# Substitutions in a nanobody against Acinetobacter acylphosphatase

The target is acylphosphatase from an unclassified Acinetobacter: MRYLKLTIQGLVQGVGFRRWFMEQALKLHLTGYVKNMDNGDVEAIIVGTYQDVNDMIKLAMAGPHNSKVKQIFYEDLIDIKERDFDNFQIRQ

The starting nanobody, numbered sequentially along its chain: QVQLQESGGGLVQAGGSLRLSCTASGRNESIEFTGWFRQAPGKEREFVATVYLKGKDTDYADSVKGRFTISRDNAKNTVYLQMNSLKPEDTAVYYCAALEPKKDRKRRFEFYWGQGTQVTVSS

Folding the sequences together gives this model.
């Protein structure tokens, strides 16, 4: 299992990114969330197998139609027990 | 900063072959992988193939497995996509992309994209 926090920068708000991200994450059996940040970034937490998390990173690099992902910050979360997720959702 | 230049696109009949090239210039010694994505009109950009430059691992989209082969020439900083048995559904703009890890205050991946090269497969 890999617990990964992503900060996704670029043209990623107002282009259907969060809905698209959730749809891909569900197909990969990931749990966590995706949300817009006030500074224009998108934040996500993704939890799943190493292969499925890596596949999600490749998908996020491409993004949906009209998006432009410039870079992705990542942080492996060590202490996530209090934030265990049973679904994947868009957060506000 | 990294600059990517694609070449090798063109018009080909179904069943034919093309080889795309992607050459990296600028500061490129820290690139972790190079890959190909494509975008057909009205569709989302999709993953096609990647090669990891430190492990020689490759990965392919299911739609191209067995027909496309990604390879690299490290001396030339060039990655190739050999496309065989081309089909009309392979028609798209093909983009080279590269990932560069950056290690400042946070771990991050920065992505670089080429301008794209058109591949058109006629029936």
């Amino acid at each position: 299992m890999r617990y990964l926090k992503l900060t996704i920068q670029g043209l990623v708000q107002g282009v259907g990114f969060r809905r698209w991200f959730m749809e891909q994450a569900l197909k990969l059996h990931l749990t966590g969330y995706v949300k817009n940040m006030d500074n224009g970034d998108v934040e996500a937490i993704i939890v799943g197998t190493y292969q499925d998390v890596n596949d999600m990173i490749k998908l996020a690099m491409a993004g949906p139609h009209n998006s432009k992902v410039k870079q992705i910050f990542y942080e492996d979360l060590i202490d996530i027990k209090e934030r265990d997720f049973d679904n994947f959702q868009i957060r506000q | 900063q990294v600059q990517l230049q694609e070449s090798g696109g063109g018009l080909v009949q179904a069943g034919g072959s093309l080889r795309l090239s992607c050459t990296a210039s600028g500061r490129n010694e820290s690139i972790e992988f190079t890959g190909w994505f494509r975008q057909a009109p009205g569709k989302e950009r999709e993953f096609v193939a990647t090669v990891y430059l430190k492990g020689k691992d490759t990965d392919y989209a299911d739609s191209v497995k067995g027909r496309f082969t990604i390879s690299r020439d490290n001396a030339k900083n060039t990655v190739y996509l050999q496309m065989n048995s081309l089909k009309p559904e392979d028609t798209a703009v093909y983009y080279c992309a590269a990932l560069e890890p950056k290690k400042d205050r946070k771990r991050r991946f920065e992505f670089y994209w080429g301008q794209g090269t058109q591949v058109t497969v006629s029936s």

All structures and binding changes described here are computed predictions, not experimental observations.

## CDR3 and the target's strand

The first candidate combines F109G and F111T in CDR3. If they go ahead, the starting design is predicted to be outperformed. The pose shifts, and position 109 trades its backbone hydrogen bond with target Ile72 for one with Tyr74. Phe111 lay against target Met61, Val69, Gln71 and Ile72; Thr111 still touches Met61 while hydrogen-bonding to Gln71 and the Ile72 backbone. Smaller side chains may let the strands pair more closely, though neither substitution can be credited alone. This candidate becomes the template, the best design so far and the basis for further substitutions.

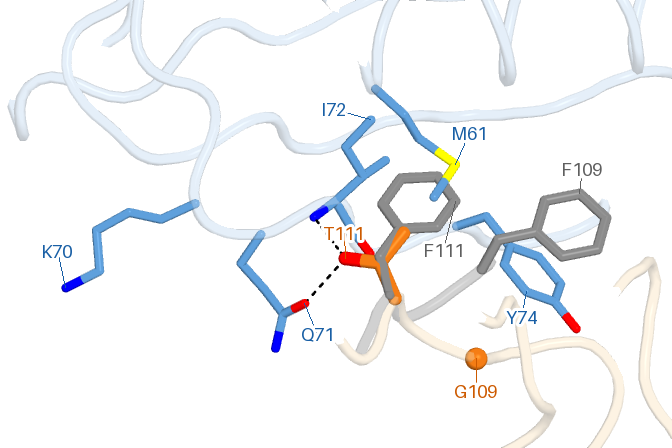
F109G and F111T, with old side chains (gray) overlaid on the new pose (orange side chains), beside target Met61, Gln71, Ile72 and Tyr74 (blue). These views use one predicted model apiece and draw its polar contacts as dashes; the text goes by what most predictions agree on, which may be fewer bonds.

## CDR2, CDR1 and their target neighbors

If the binder takes on Y52F in CDR2 and T111S in CDR3, its predicted engagement is impaired. Tyr52 only grazed target Asn54 and Lys58, whereas Phe52 rests on Lys58 and Leu59 in the helix. Ser111, lacking threonine's methyl group, stops packing against target Ile72, and binder Glu32 loses its salt bridge to target Arg2. Either substitution could be responsible, and neither is kept.

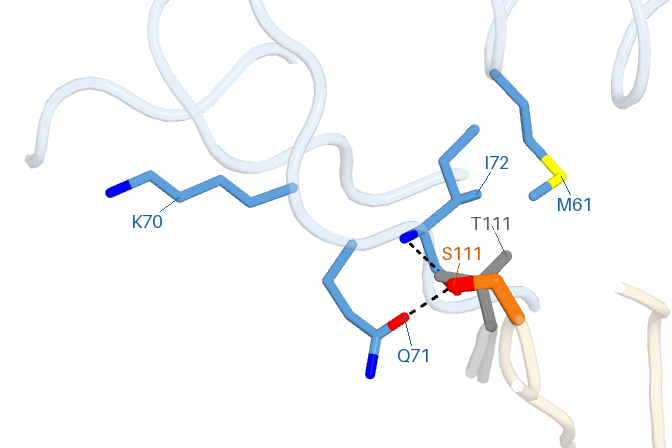
T111S beside target Met61, Gln71 and Ile72.

Y52I alone leaves a weaker predicted binder, so the template stands. Ile52 also settles against target Lys58 and Leu59, the pose shifts, and binder Glu32 swaps target Arg2 for Lys58. A purely hydrophobic residue here may draw the nanobody into a less favorable position.

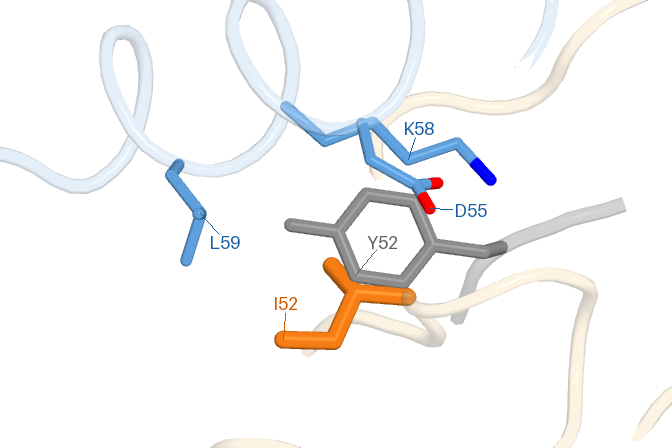
Y52I, with the old binder overlaid on the new pose, near target Asp55, Lys58 and Leu59.

Following E32L in CDR1, the nanobody is expected to bind far more weakly. Glu32 paired with target Arg2 and touched Tyr74. Leucine cannot form that salt bridge, a plausible cause, but the variant cannot be placed reliably enough to read its contacts. Glu32 stays.

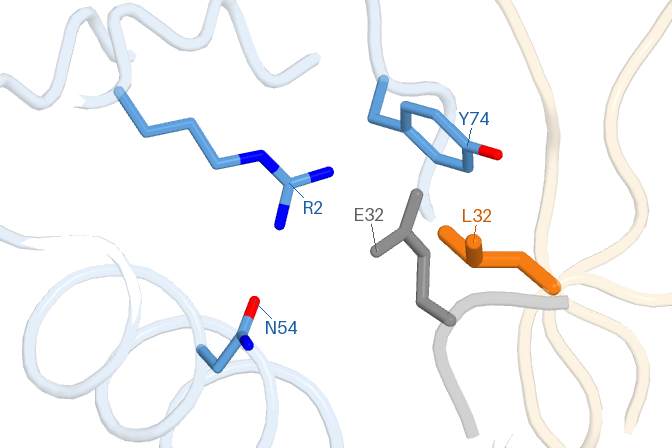
E32L with target Arg2, Asn54 and Tyr74.

## CDR3 around target Tyr74

The computed affinity of the CDR3 variant P101R comes out ahead of the template's. Pro101 merely brushed target Tyr74; Arg101 hydrogen-bonds to target Tyr50, despite approaching the like-charged Arg2. Binder Thr50 also gains a hydrogen bond to target Lys58, and the backbone of binder Glu100 gains one to Tyr74. Removing the rigid proline may help the loop settle. P101R is carried forward.

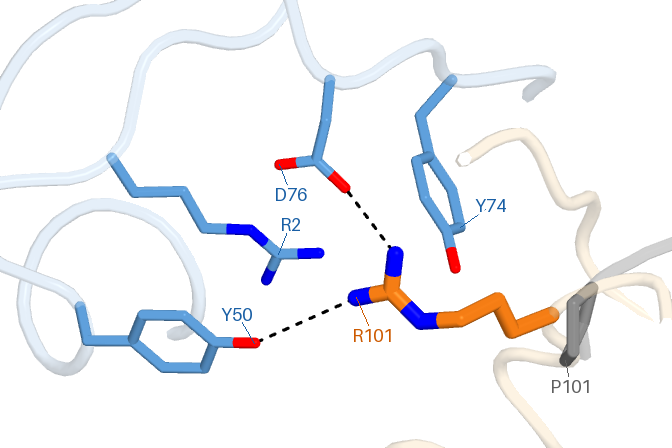
P101R among target Arg2, Tyr50, Tyr74 and Asp76.

If R101G and G109N go ahead, the template is predicted to remain by far the better binder. Gly101 has no stable target contact, giving up the bond to target Tyr50. Asn109 keeps the backbone bond to target Tyr74 and presses against that residue, while binder Arg107 loses its backbone pairing with target Asp76. A looser loop or a crowded strand could explain this, and both substitutions are dropped.

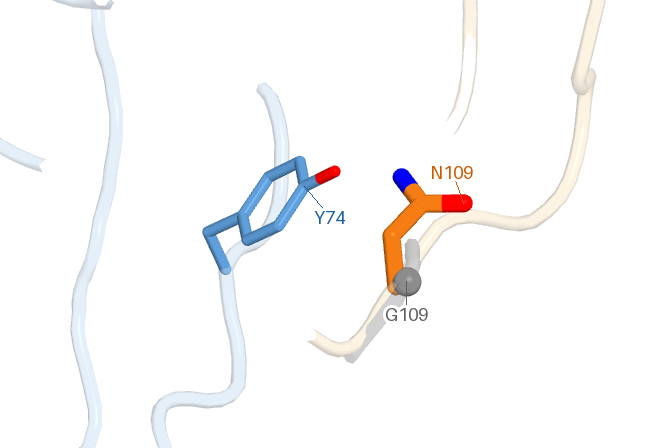
G109N beside target Tyr74.

If the binder takes on G109D alone, its modelled engagement is severely impaired. Gly109 paired with the backbone of target Tyr74, but no trustworthy pose emerges with aspartate. Added bulk or repulsion from target Asp76 is therefore only a guess. The template is unchanged.

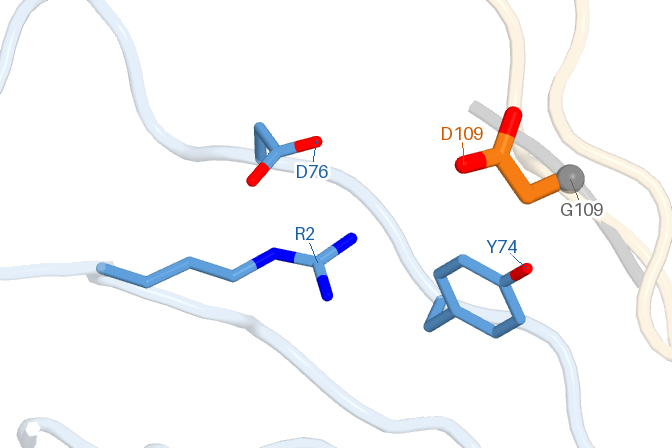
G109D with target Arg2, Tyr74 and Asp76.

G109A leaves a much weaker predicted binder and is set aside. Ala109 touches target Tyr74 but loses the backbone bond to it, and binder Arg45 loses its bond to the backbone of target Val69. Since even a methyl group is costly, this position probably needs glycine's small size or backbone freedom.

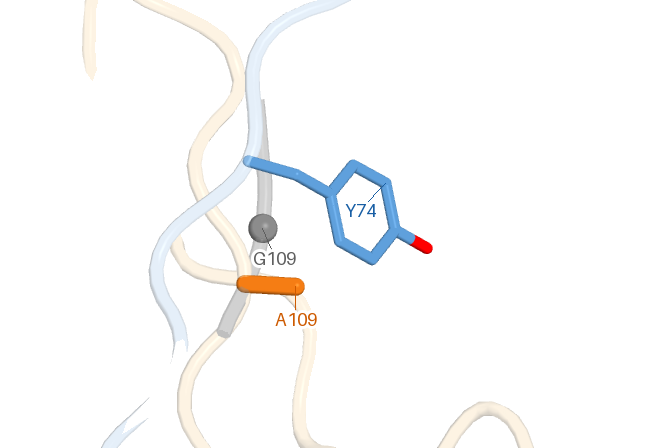
G109A beside target Tyr74.

Following E110Q, the nanobody is predicted to bind more strongly. This CDR3 residue stays against target Phe73 but loses its hydrogen bond to Gln71, while binder Lys106 gains contact with target Glu75. Those contacts do not clearly explain the gain; shedding a negative charge near an acidic stretch of the target may help. Gln110 joins the template.

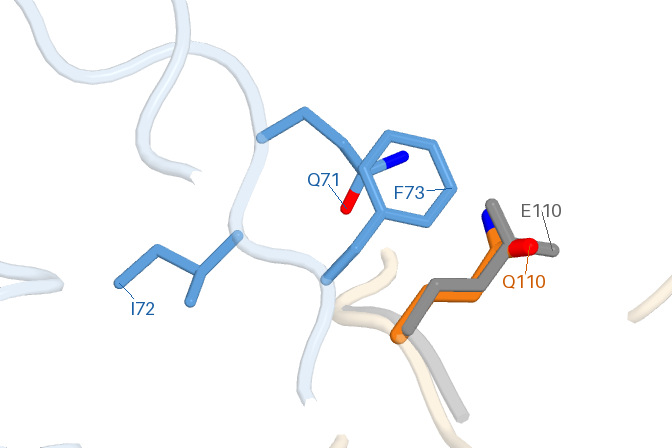
E110Q beside target Gln71, Ile72 and Phe73.

The computed affinity of the R101S variant comes out about even with the template's. Arg101 by now forms a salt bridge with target Asp76, though it remains near Arg2, whereas Ser101 only skims Tyr74. This suggests that the earlier gain owed more to losing proline than to adding arginine. The template keeps Arg101.

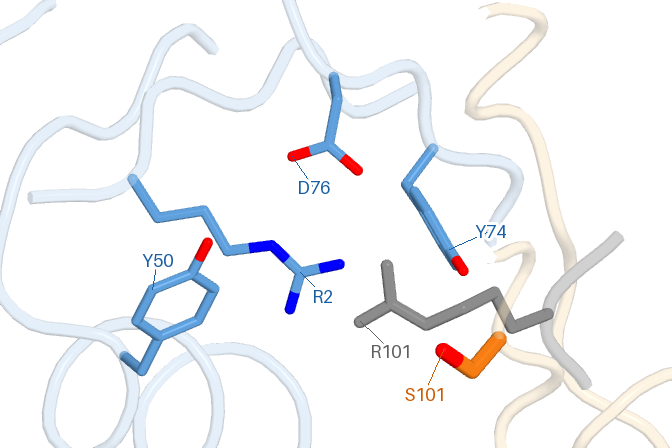
R101S among target Arg2, Tyr50, Tyr74 and Asp76.

If R108N and G109K go ahead in CDR3, the template is expected to stay far ahead. Arg108 leaned on target Glu75, while Asn108 hardly reaches Phe73 and Tyr74. Lys109 retains the backbone bond and adds a salt bridge to target Asp76, but approaches Arg2. The pose shifts, separating binder Phe33 from target Met61 and binder Phe37 from target Ala62. The new salt bridge apparently cannot repay that disruption.

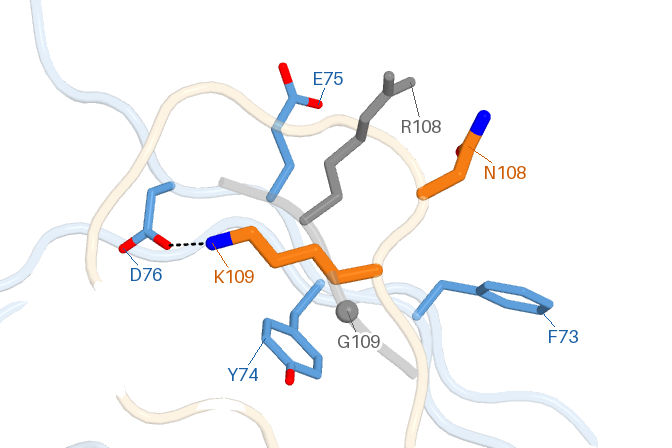
R108N and G109K along target Phe73, Tyr74, Glu75 and Asp76.

## The helix face and the CDR3 flank

If the binder takes on T50E in CDR2, its predicted engagement is sharply impaired. Thr50 hydrogen-bonded to target Lys58, and Glu50 makes a salt bridge instead. However, binder Tyr52 loses its bond to that lysine, and binder Phe33 leaves target Met61. The longer side chain may unsettle its neighbors, and it is not kept.

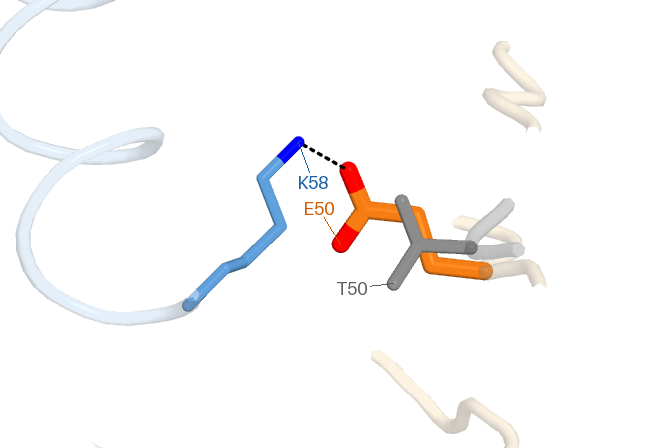
T50E beside target Lys58.

R108T leaves a predicted binder about as good as the template. Threonine touches target Glu75 as arginine did, suggesting that this CDR3 contact needs no positive charge. Binder Lys106 loses its own contact with Glu75 at no evident cost. Arg108 remains.

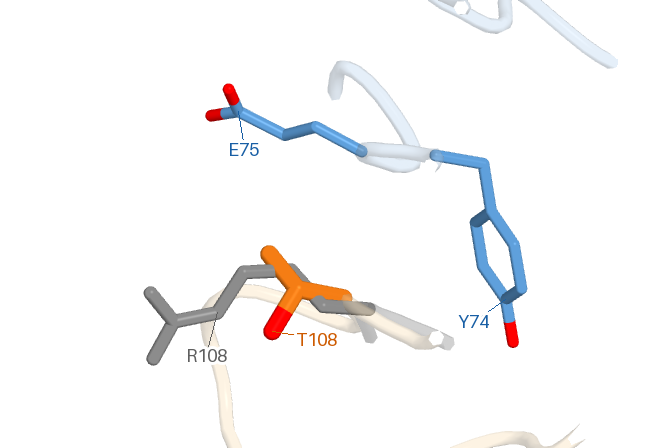
R108T beside target Tyr74 and Glu75.

Following E100G in CDR3, the nanobody is expected to bind more strongly. Glu100 scarcely touched target Tyr74 in the template, whereas Gly100 hydrogen-bonds to it through the backbone. Binder Glu32 also gains a salt bridge with target Arg2 and a hydrogen bond to Tyr74. Removing a little-used acidic side chain may let both loops fit better. E100G enters the template.

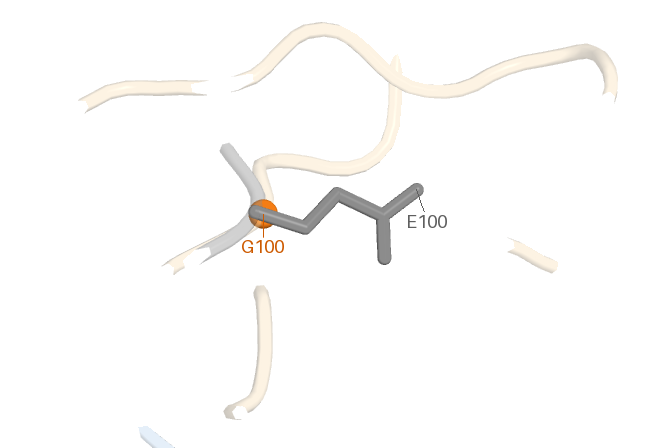
E100G, with no target residue near enough to be drawn.

The computed affinity of the candidate with E32S in CDR1 and R108K in CDR3 falls far behind the template's. Lys108 preserves the contact with target Glu75, but Ser32 holds neither Arg2 nor Tyr74, and binder Phe33 leaves target Lys58 and Met61. Given the results for E32L and R108T, E32S is the likelier cause, though it is not isolated here. Neither is kept.

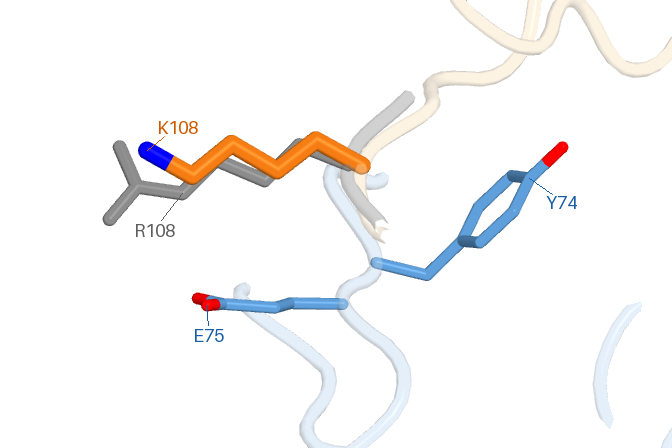
R108K beside target Tyr74 and Glu75.

If T50H goes ahead in CDR2, the template is predicted to remain much the better binder. His50 touches target Lys58 without threonine's hydrogen bond, and binder Tyr52 again loses its bond to that lysine. As with glutamate, a larger residue seems to fit this site poorly.

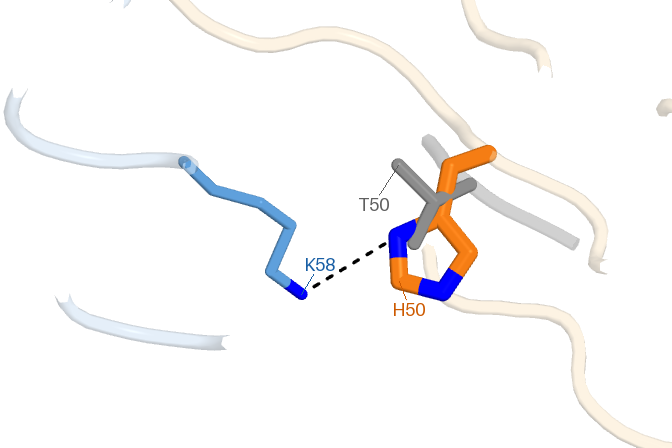
T50H beside target Lys58.

If the binder takes on T111D in CDR3, its modelled engagement is roughly preserved. Asp111 retains threonine's contacts with target Met61, Gln71 and Ile72 and adds a backbone hydrogen bond to Gln71. Binder Glu32 and Thr50 lose polar contacts, however, which may offset that gain. Thr111 stays.

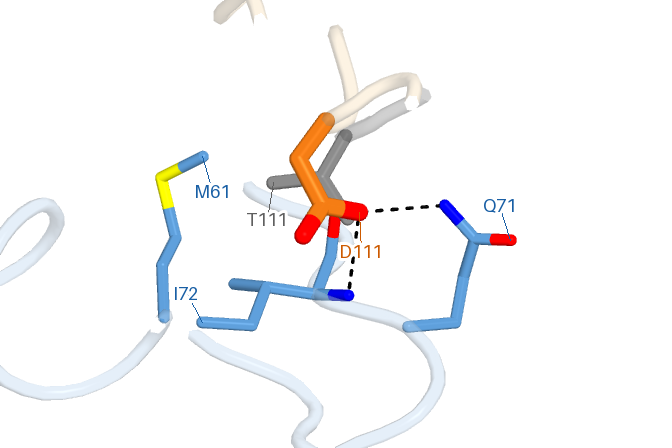
T111D beside target Met61, Gln71 and Ile72.

## The whole interface

The best design carries E100G, P101R, F109G, E110Q and F111T, and is predicted to bind far better than the start, in a confidently modelled pose: QVQLQESGGGLVQAGGSLRLSCTASGRNESIEFTGWFRQAPGKEREFVATVYLKGKDTDYADSVKGRFTISRDNAKNTVYLQMNSLKPEDTAVYYCAALGRKKDRKRRGQTYWGQGTQVTVSS

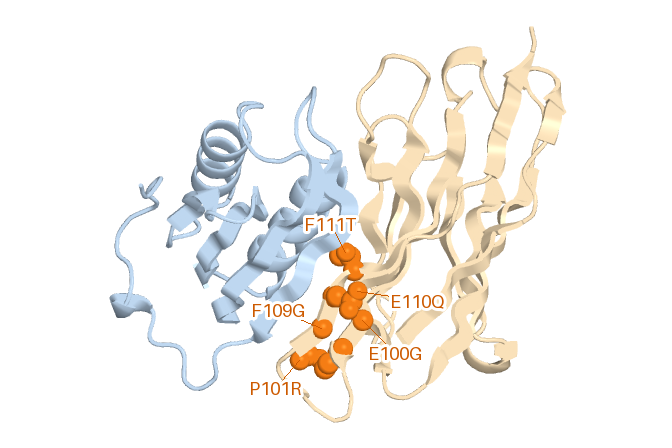
The final complex, with the target pale blue, the binder pale orange and the substituted side chains as orange spheres.

The predictions favor a CDR3 that pairs its backbone with the target's strand: binder Arg107, Gly109 and Thr111 meet target Asp76, Tyr74 and Ile72, respectively. They prefer glycine at binder positions 100 and 109, glutamine over glutamate at 110, and a small polar residue such as threonine or aspartate at 111. Position 101 accepts arginine or serine, and 108 arginine or threonine.

On the helix, the binder's aromatic Phe33, Phe37 and Trp113 cover target Met61, although no candidate tests alternatives to them. Binder Thr50, Tyr52 and Asp59 surround target Lys58 with hydroxyl groups and a negative charge, while the binder's acidic Glu32 reaches target Arg2 and Tyr74.

The predictions disfavor adding a side chain at binder position 109, enlarging Thr50, making 52 purely hydrophobic or removing the acid at 32. Even a new salt bridge can accompany weaker predicted binding when the surrounding contacts give way.